User: The target is a DUF503 domain-containing protein: MVVGVSRVDIFFPENHSLKDKRQMLRKVIEKTRAKFNISMIEVDQSNLWQRARIGFTVAGVRQDHVNKVIENVHEYMESLYLGEVIDTSSEIIVIGNEI

The starting nanobody is: EVQLVESGGGVVQPGGSLRLSCAASGFTFSSYAMYWYRQAAGIERELIASIFPSGFTTYVKSVKGRFTISRDNSENTMYLQMNSLRAEDTGLYYCAKDKRPRFSPDEDYGRDNMYWGQGTLVTVSS

Structure prediction before any mutation:
Amino acid sequence: MVVGVSRVDIFFPENHSLKDKRQMLRKVIEKTRAKFNISMIEVDQSNLWQRARIGFTVAGVRQDHVNKVIENVHEYMESLYLGEVIDTSSEIIVIGNEI
Amino acid sequence: EVQLVESGGGVVQPGGSLRLSCAASGFTFSSYAMYWYRQAAGIERELIASIFPSGFTTYVKSVKGRFTISRDNSENTMYLQMNSLRAEDTGLYYCAKDKRPRFSPDEDYGRDNMYWGQGTLVTVSS
């Protein structure tokens, strides 16, 4: 089994309140989870109006398939134009390969 | 025609460094994600790193923190900086480009759907 893990930092340049951040972040998460079979959450919840951190995981059989899902998720989030992705960290982990 | 040419492989001692290059032609390089795979003896090719047109990267756990993938779109070239090399990093390293740029549940992804270079050999030995 292969697991992909990705952390995504998003900047919302037009936000001027915590309410604005919550609305934009909810849209990003809801739209992305509707498109992909992934687990996605806000990570390190903060009171910053213009910054949020999202984490997601994807399970699969092969490293390259999992990687492609990660790439497609990142591309989809950018395509929403709800915020600017300013940093990412992604990792692929093989689990249960006992040779 | 799509062509990928790897270079920079060689023999190094454990803890050493190498920088691999992949010269690409026959497509709009700046518009495509690019990949490094490696193949050890007796094992199928495995993805080790990828880089988006945007510069976002993904690494497998075994190389994260030691390897750095990068690209120079003006030179149509992708790189892999390999530091702190270990014996298990020995293998044939392939540059790859996806034949189909988008995810589809009904189609093969990964190594079964790639354009490949010829590979460059990296040997880490005492």
């Amino acid at each position: 089994m292969v697991v992909g893990v990705s952390r995504v930092d998003i900047f919302f340049p037009e936000n001027h309140s915590l309410k604005d951040k919550r609305q934009m972040l909810r849209k990003v998460i809801e739209k992305t989870r509707a498109k992909f079979n992934i687990s996605m959450i806000e990570v390190d919840q903060s009171n910053l109006w213009q910054r949020a951190r999202i984490g997601f995981t994807v399970a699969g059989v092969r490293q390259d398939h999992v990687n492609k899902v990660i790439e497609n998720v990142h591309e989809y989030m950018e395509s929403l134009y709800l915020g600017e992705v300013i940093d990412t960290s992604s990792e692929i982990i093989v689990i249960g390969n006992e040779i | 025609e799509v062509q990928l040419v790897e270079s920079g492989g060689g023999v190094v001692q454990p803890g050493g460094s190498l920088r691999l290059s992949c010269a690409a032609s026959g497509f709009t390089f700046s518009s495509y994600a690019m990949y490094w795979y490696r193949q050890a003896a007796g094992i199928e090719r495995e993805l080790i790193a990828s880089i988006f047109p945007s510069g976002f990267t993904t690494y497998v756990k075994s190389v994260k923190g030691r390897f750095t993938i990068s690209r120079d779109n003006s030179e149509n070239t992708m790189y892999l900086q390999m530091n702190s090399l270990r014996a298990e990093d020995t293998g044939l390293y392939y540059c790859a480009k996806d034949k189909r740029p988008r995810f589809s549940p009904d189609e093969d992804y990964g190594r079964d759907n790639m354009y490949w270079g010829q590979g460059t050999l990296v040997t880490v030995s005492s």

How does it sit?

Expert: Structures and outcomes here all come from prediction, with no assay behind them. Numbering runs sequentially along each chain, not by an antibody scheme.

Binder Tyr59 and Lys61 pair backbones with the target strand carrying Ser90 and Ile92. Binder Tyr37, Ser50 and Tyr35 hydrogen-bond along a target helix to Asp64, Asn67 and Glu71, respectively. CDR3 forms salt bridges with target Arg62 and Lys68.

User: What does the swap Phe52Ser do in CDR2?

Expert: Phe52 rests against target Glu71 and His74. The swap is predicted to be helpful and enters the working design. Serine has no steady contact, but binder Leu47 gains a backbone hydrogen bond to target Gln63. Removing bulk may let the nanobody settle better.

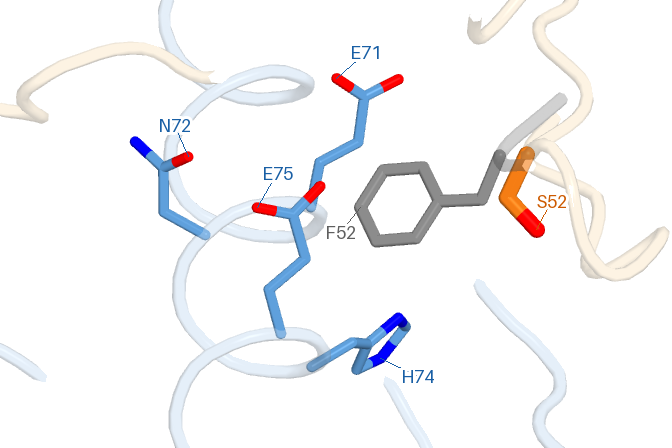
Phe52Ser near target Glu71, His74 and Glu75, with the old side chain gray, the new orange and target residues blue. Only one of the repeated predictions is pictured each time, with dashes for its possible hydrogen bonds; the text goes by what most predictions agree on, which may be fewer bonds.

User: And Phe56Thr?

Expert: Phe56 covers target Val85 through Thr88. The calculation disfavors the swap, so phenylalanine stays. Threonine only grazes target Thr88 and is probably too small to cover this patch.

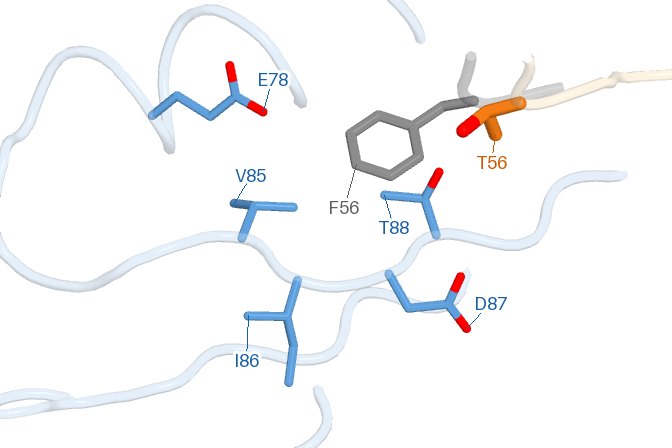
Phe56Thr beside target Glu78 and Val85 through Thr88.

User: What about Asp98Tyr with Tyr109Phe, in CDR3?

Expert: Asp98 forms a salt bridge with target Lys68, and Tyr109 a backbone hydrogen bond with target Arg62. This step is predicted to be harmless but is not kept. Both new rings make only light contact, and binder Asp112 loses its bridge to target Arg62. The contacts don't explain why these losses are tolerated.

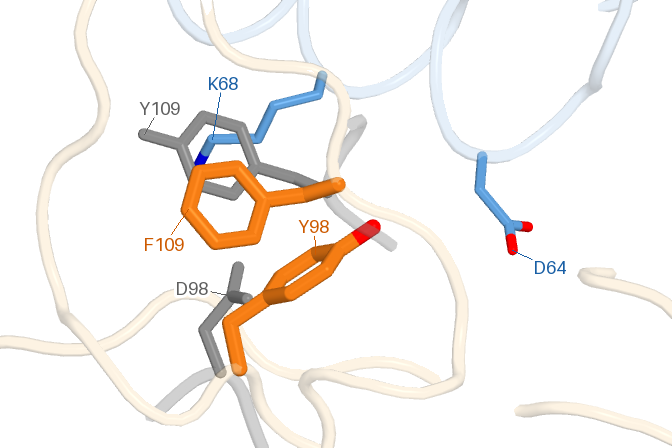
Asp98Tyr and Tyr109Phe with target Asp64 and Lys68.

User: Pro53Arg with Thr58Val, in CDR2?

Expert: Pro53 has no steady partner, while Thr58 lies against target Ser90 and Ile92. The pair is favored, and both join the working design. Arg53 forms a salt bridge with target Glu75, and Val58 adds target Ile70 to its packing. Charge pairing, a better hydrophobic fit or both could be responsible.

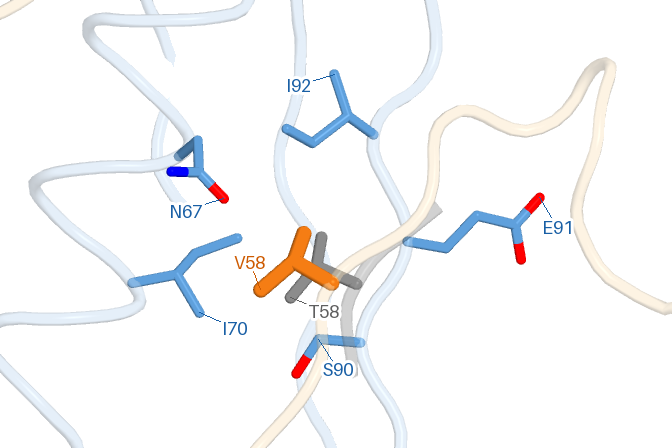
Thr58Val among target Ile70, Ser90 and Ile92.

User: How does Arg102Gly fare?

Expert: This CDR3 arginine has no lasting target contact. Replacing it is predicted to be harmless, and the working design stands. Glycine just brushes target Lys68, so the side chain seems dispensable.

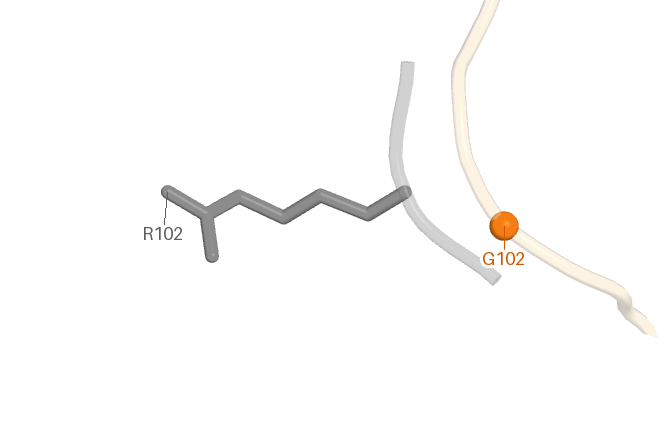
Arg102Gly, with no target residue close enough to draw.

User: Ser50Trp with Tyr109Gly?

Expert: Ser50 in CDR2 hydrogen-bonds to target Asn67, and Tyr109 now leans on target Lys68. The calculation strongly disfavors this step, and it is dropped. No reliable binding arrangement emerges, so there are no contacts to read. Tryptophan might crowd the helix, or glycine might loosen CDR3.

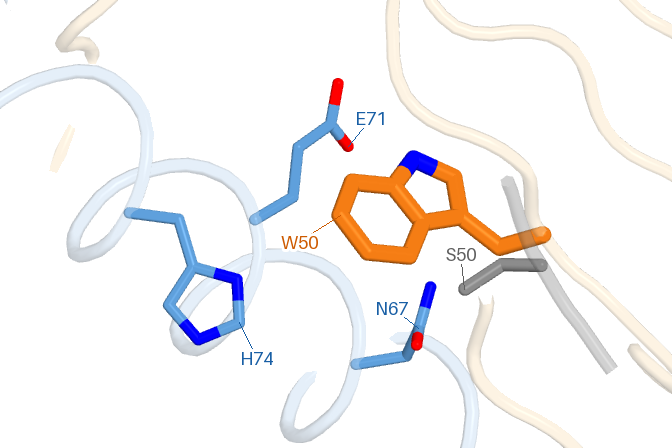
Ser50Trp beside target Asn67, Glu71 and His74.

User: What about Arg53Lys with Tyr109Ser?

Expert: Arg53 pairs with target Glu75, and Tyr109 touches target Lys68. The predicted effect is neutral, and neither is kept. Lys53 only skims target Glu75, as Ser109 does target Arg62. A new salt bridge from binder Lys64 to target Glu91 may offset the losses.

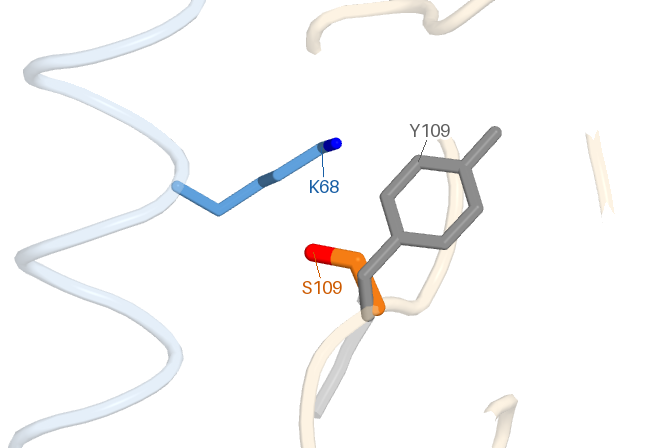
Tyr109Ser near target Lys68.

User: And Asp98Tyr with Tyr109Leu?

Expert: Both old residues contact target Lys68, and Asp98 also sits near the like-charged target Glu71. The step is predicted to be helpful, and both swaps carry forward. Tyr98 makes only light contact, Leu109 forms a backbone hydrogen bond with target Arg62, and binder Asp108 gains a salt bridge to that arginine. Less repulsion and a reseated loop may both contribute. Asp98Tyr brings no gain alongside Tyr109Phe in the earlier design, so it cannot take sole credit.

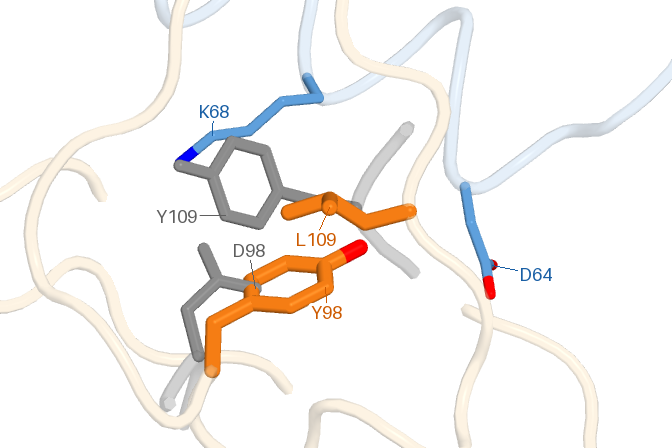
Asp98Tyr and Tyr109Leu with target Asp64 and Lys68.

User: Ser52Ile with Ser104Ala?

Expert: Ser52 now touches target Glu71 and hydrogen-bonds to target Glu75, while Ser104 in CDR3 grazes target Asn72. Predicted to be harmful, the pair is set aside. Ala104 keeps the light contact, and Ile52 meets both glutamates without the hydrogen bond. A greasy side chain may suit this acidic spot poorly.

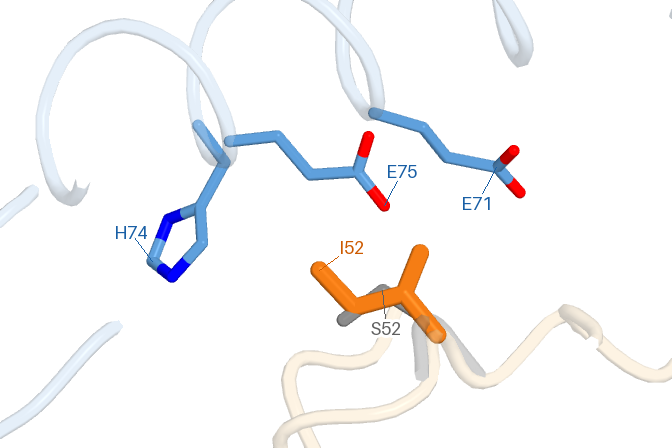
Ser52Ile against target Glu71, His74 and Glu75.

User: How about Phe56Pro with Arg111Leu?

Expert: Phe56 spans target His74, Glu78, Val85 and Thr88, and Arg111 in CDR3 bridges to target Asp64. The calculation disfavors the pair, so neither stays. Proline retains only target His74 and Thr88. Leucine cannot form the salt bridge, and binder Tyr37 also loses target Asp64. Either site could account for the decline.

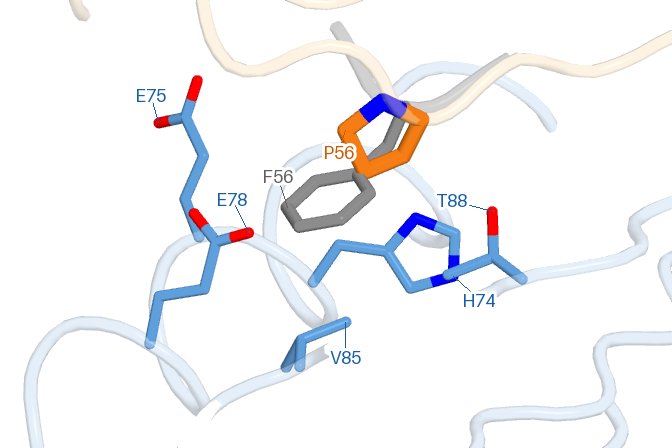
Phe56Pro near target His74, Glu78, Val85 and Thr88.

User: Thr57Lys?

Expert: Thr57 in CDR2 lightly touches target Thr88 and Ser90. The swap is predicted to be harmless, though it is not adopted. Lysine makes the same faint contacts, suggesting this side chain contributes little.

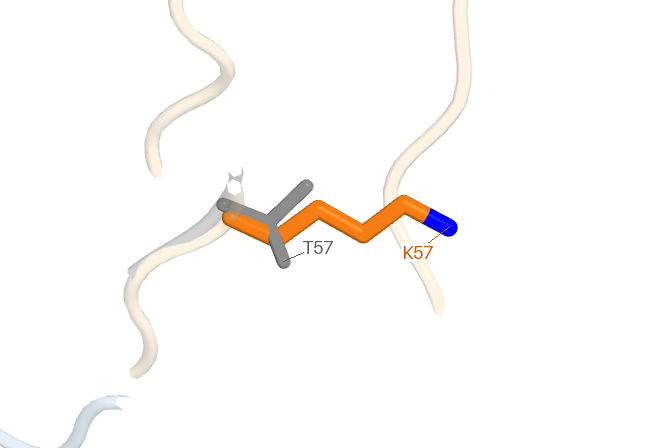
Thr57Lys, with no target residue within drawing range.

User: Pro105Tyr with Gly110Glu, in CDR3?

Expert: Pro105 nestles against target Lys35 and Phe36, and Gly110 brushes target Arg62. This step is disfavored and discarded. Tyr105 scarcely reaches target Lys35, Glu110 finds no steady partner, and binder Asp108 and Leu109 lose their bonds to target Arg62. The loop's shape may depend on proline's rigidity, glycine's flexibility or both.

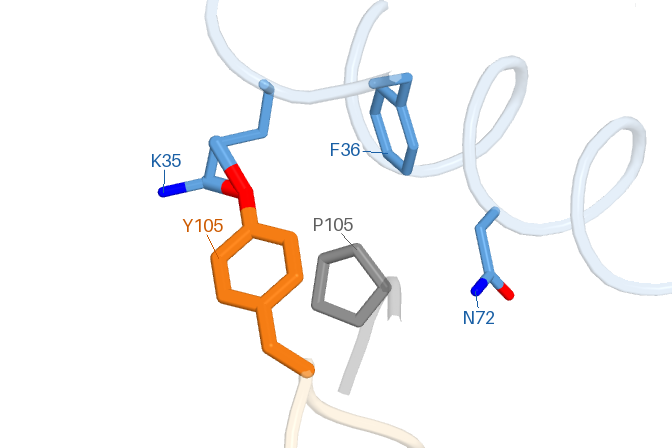
Pro105Tyr near target Lys35, Phe36 and Asn72.

User: What of Tyr35Ile with Tyr98Trp?

Expert: Tyr35 in CDR1 hydrogen-bonds to target Glu71, while Tyr98 skims target Asp64 and Lys68. The calculation finds little difference, leaving the working design unchanged. Isoleucine loses the hydrogen bond, but Trp98 packs more fully against target Asp64 and Lys68, so the effects may cancel.

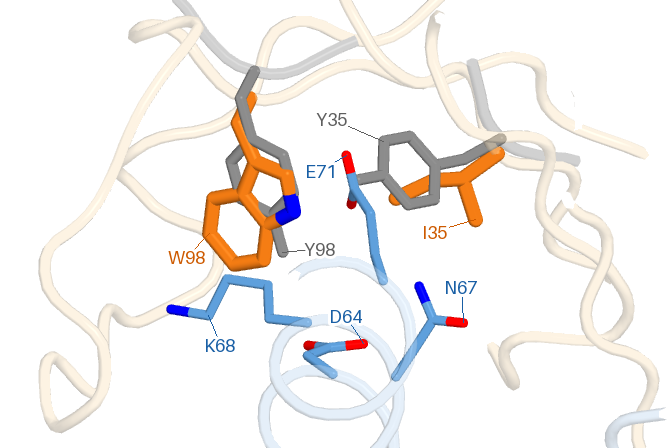
Tyr35Ile and Tyr98Trp along target Asp64, Asn67, Lys68 and Glu71.

User: Ser52Thr with Tyr59Trp?

Expert: Ser52 contacts target Glu71 and Glu75, and Tyr59 in CDR2 pairs backbones with target Ser90 and Ile92. The step is predicted to be very harmful and is dropped. Strand pairing survives, but Thr52 lacks the hydrogen bond to target Glu75, and binder Val60, Pro105 and Asp108 lose packing. Added bulk at either position may shift the nanobody.

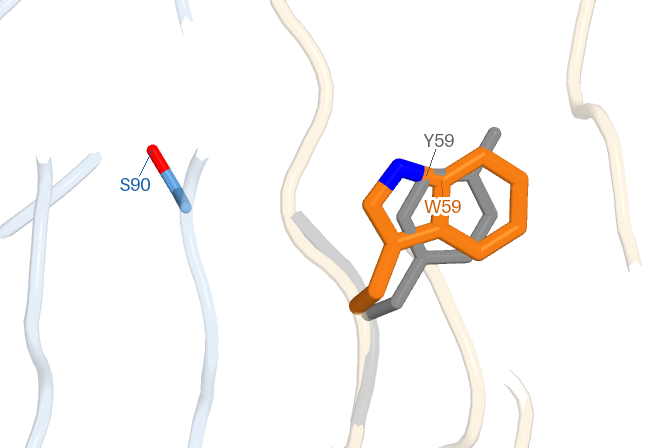
Tyr59Trp beside target Ser90.

User: And Tyr59Thr with Leu109Phe?

Expert: Tyr59 holds that same strand, and Leu109 has its backbone bond to target Arg62. The calculation disfavors the pair, so neither is kept. Thr59 preserves the pairing, while Phe109 trades its bond for packing against target Lys68. Binder Phe103, Pro105 and Asp108 lose contacts, suggesting a displaced CDR3, though either swap could be responsible.

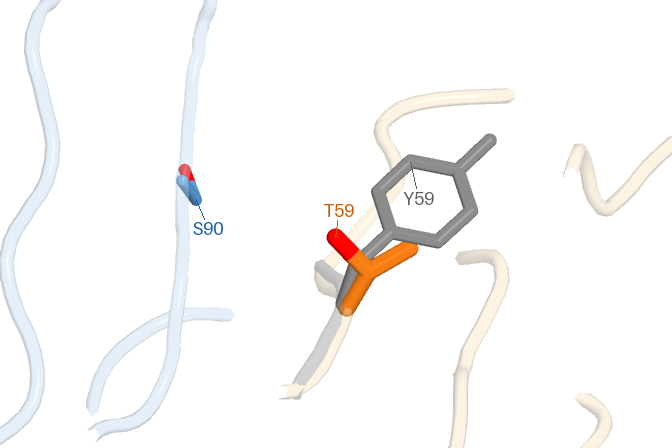
Tyr59Thr beside target Ser90.

User: What does Arg111Tyr do?

Expert: Arg111 forms a salt bridge with target Asp64. The swap is predicted to be harmful, so arginine remains. Tyrosine only grazes target Arg62 and Asp64, and binder Asp108 loses its own bridge. The positive charge probably helps anchor the loop.

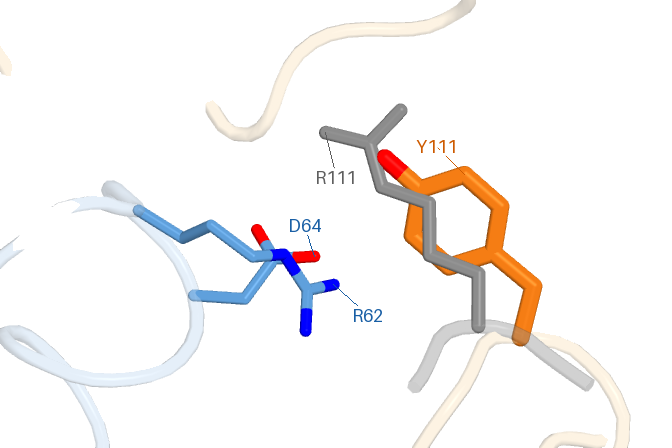
Arg111Tyr near target Arg62 and Asp64.

User: Which design ranks best overall?

Expert: The one carrying Phe52Ser, Pro53Arg, Thr58Val, Asp98Tyr and Tyr109Leu, which the calculation strongly favors over the start: EVQLVESGGGVVQPGGSLRLSCAASGFTFSSYAMYWYRQAAGIERELIASISRSGFTVYVKSVKGRFTISRDNSENTMYLQMNSLRAEDTGLYYCAKYKRPRFSPDEDLGRDNMYWGQGTLVTVSS

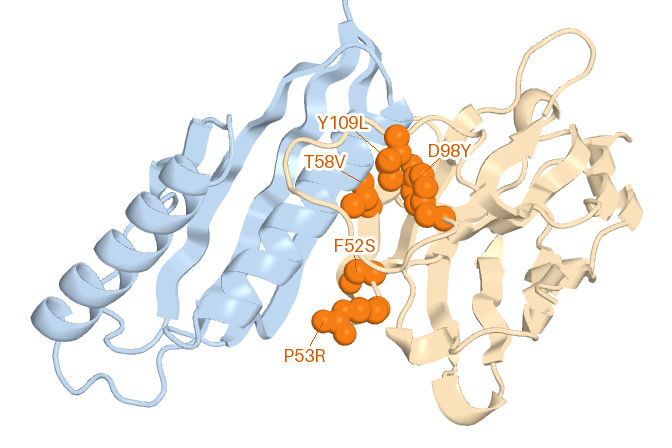
The final complex, with the target pale blue, the binder pale orange and side chains that differ from the start as orange spheres.

User: So what does this target want from a binder?

Expert: The predictions favor backbone pairing from binder positions 59 and 61 to the target strand, with a broad ring at 56. Along the helix, the favored design keeps hydrogen bonds from binder Tyr37 and Ser50 and a small serine at 52. It combines a positive residue at 53, facing target Glu75, with hydrophobic valine at 58.

In CDR3, the predictions favor Arg111 opposite target Asp64, and Tyr98 together with Leu109, in a loop that brings Asp108 to target Arg62 and Pro105 to target Lys35 and Phe36. Binder positions 57 and 102 appear tolerant.

They argue against shrinking binder Phe56 or removing the charge at 111. Less certainly, since those swaps come paired, they disfavor extra bulk at 50, branched side chains at 52, and replacing Tyr59, Pro105 or Gly110.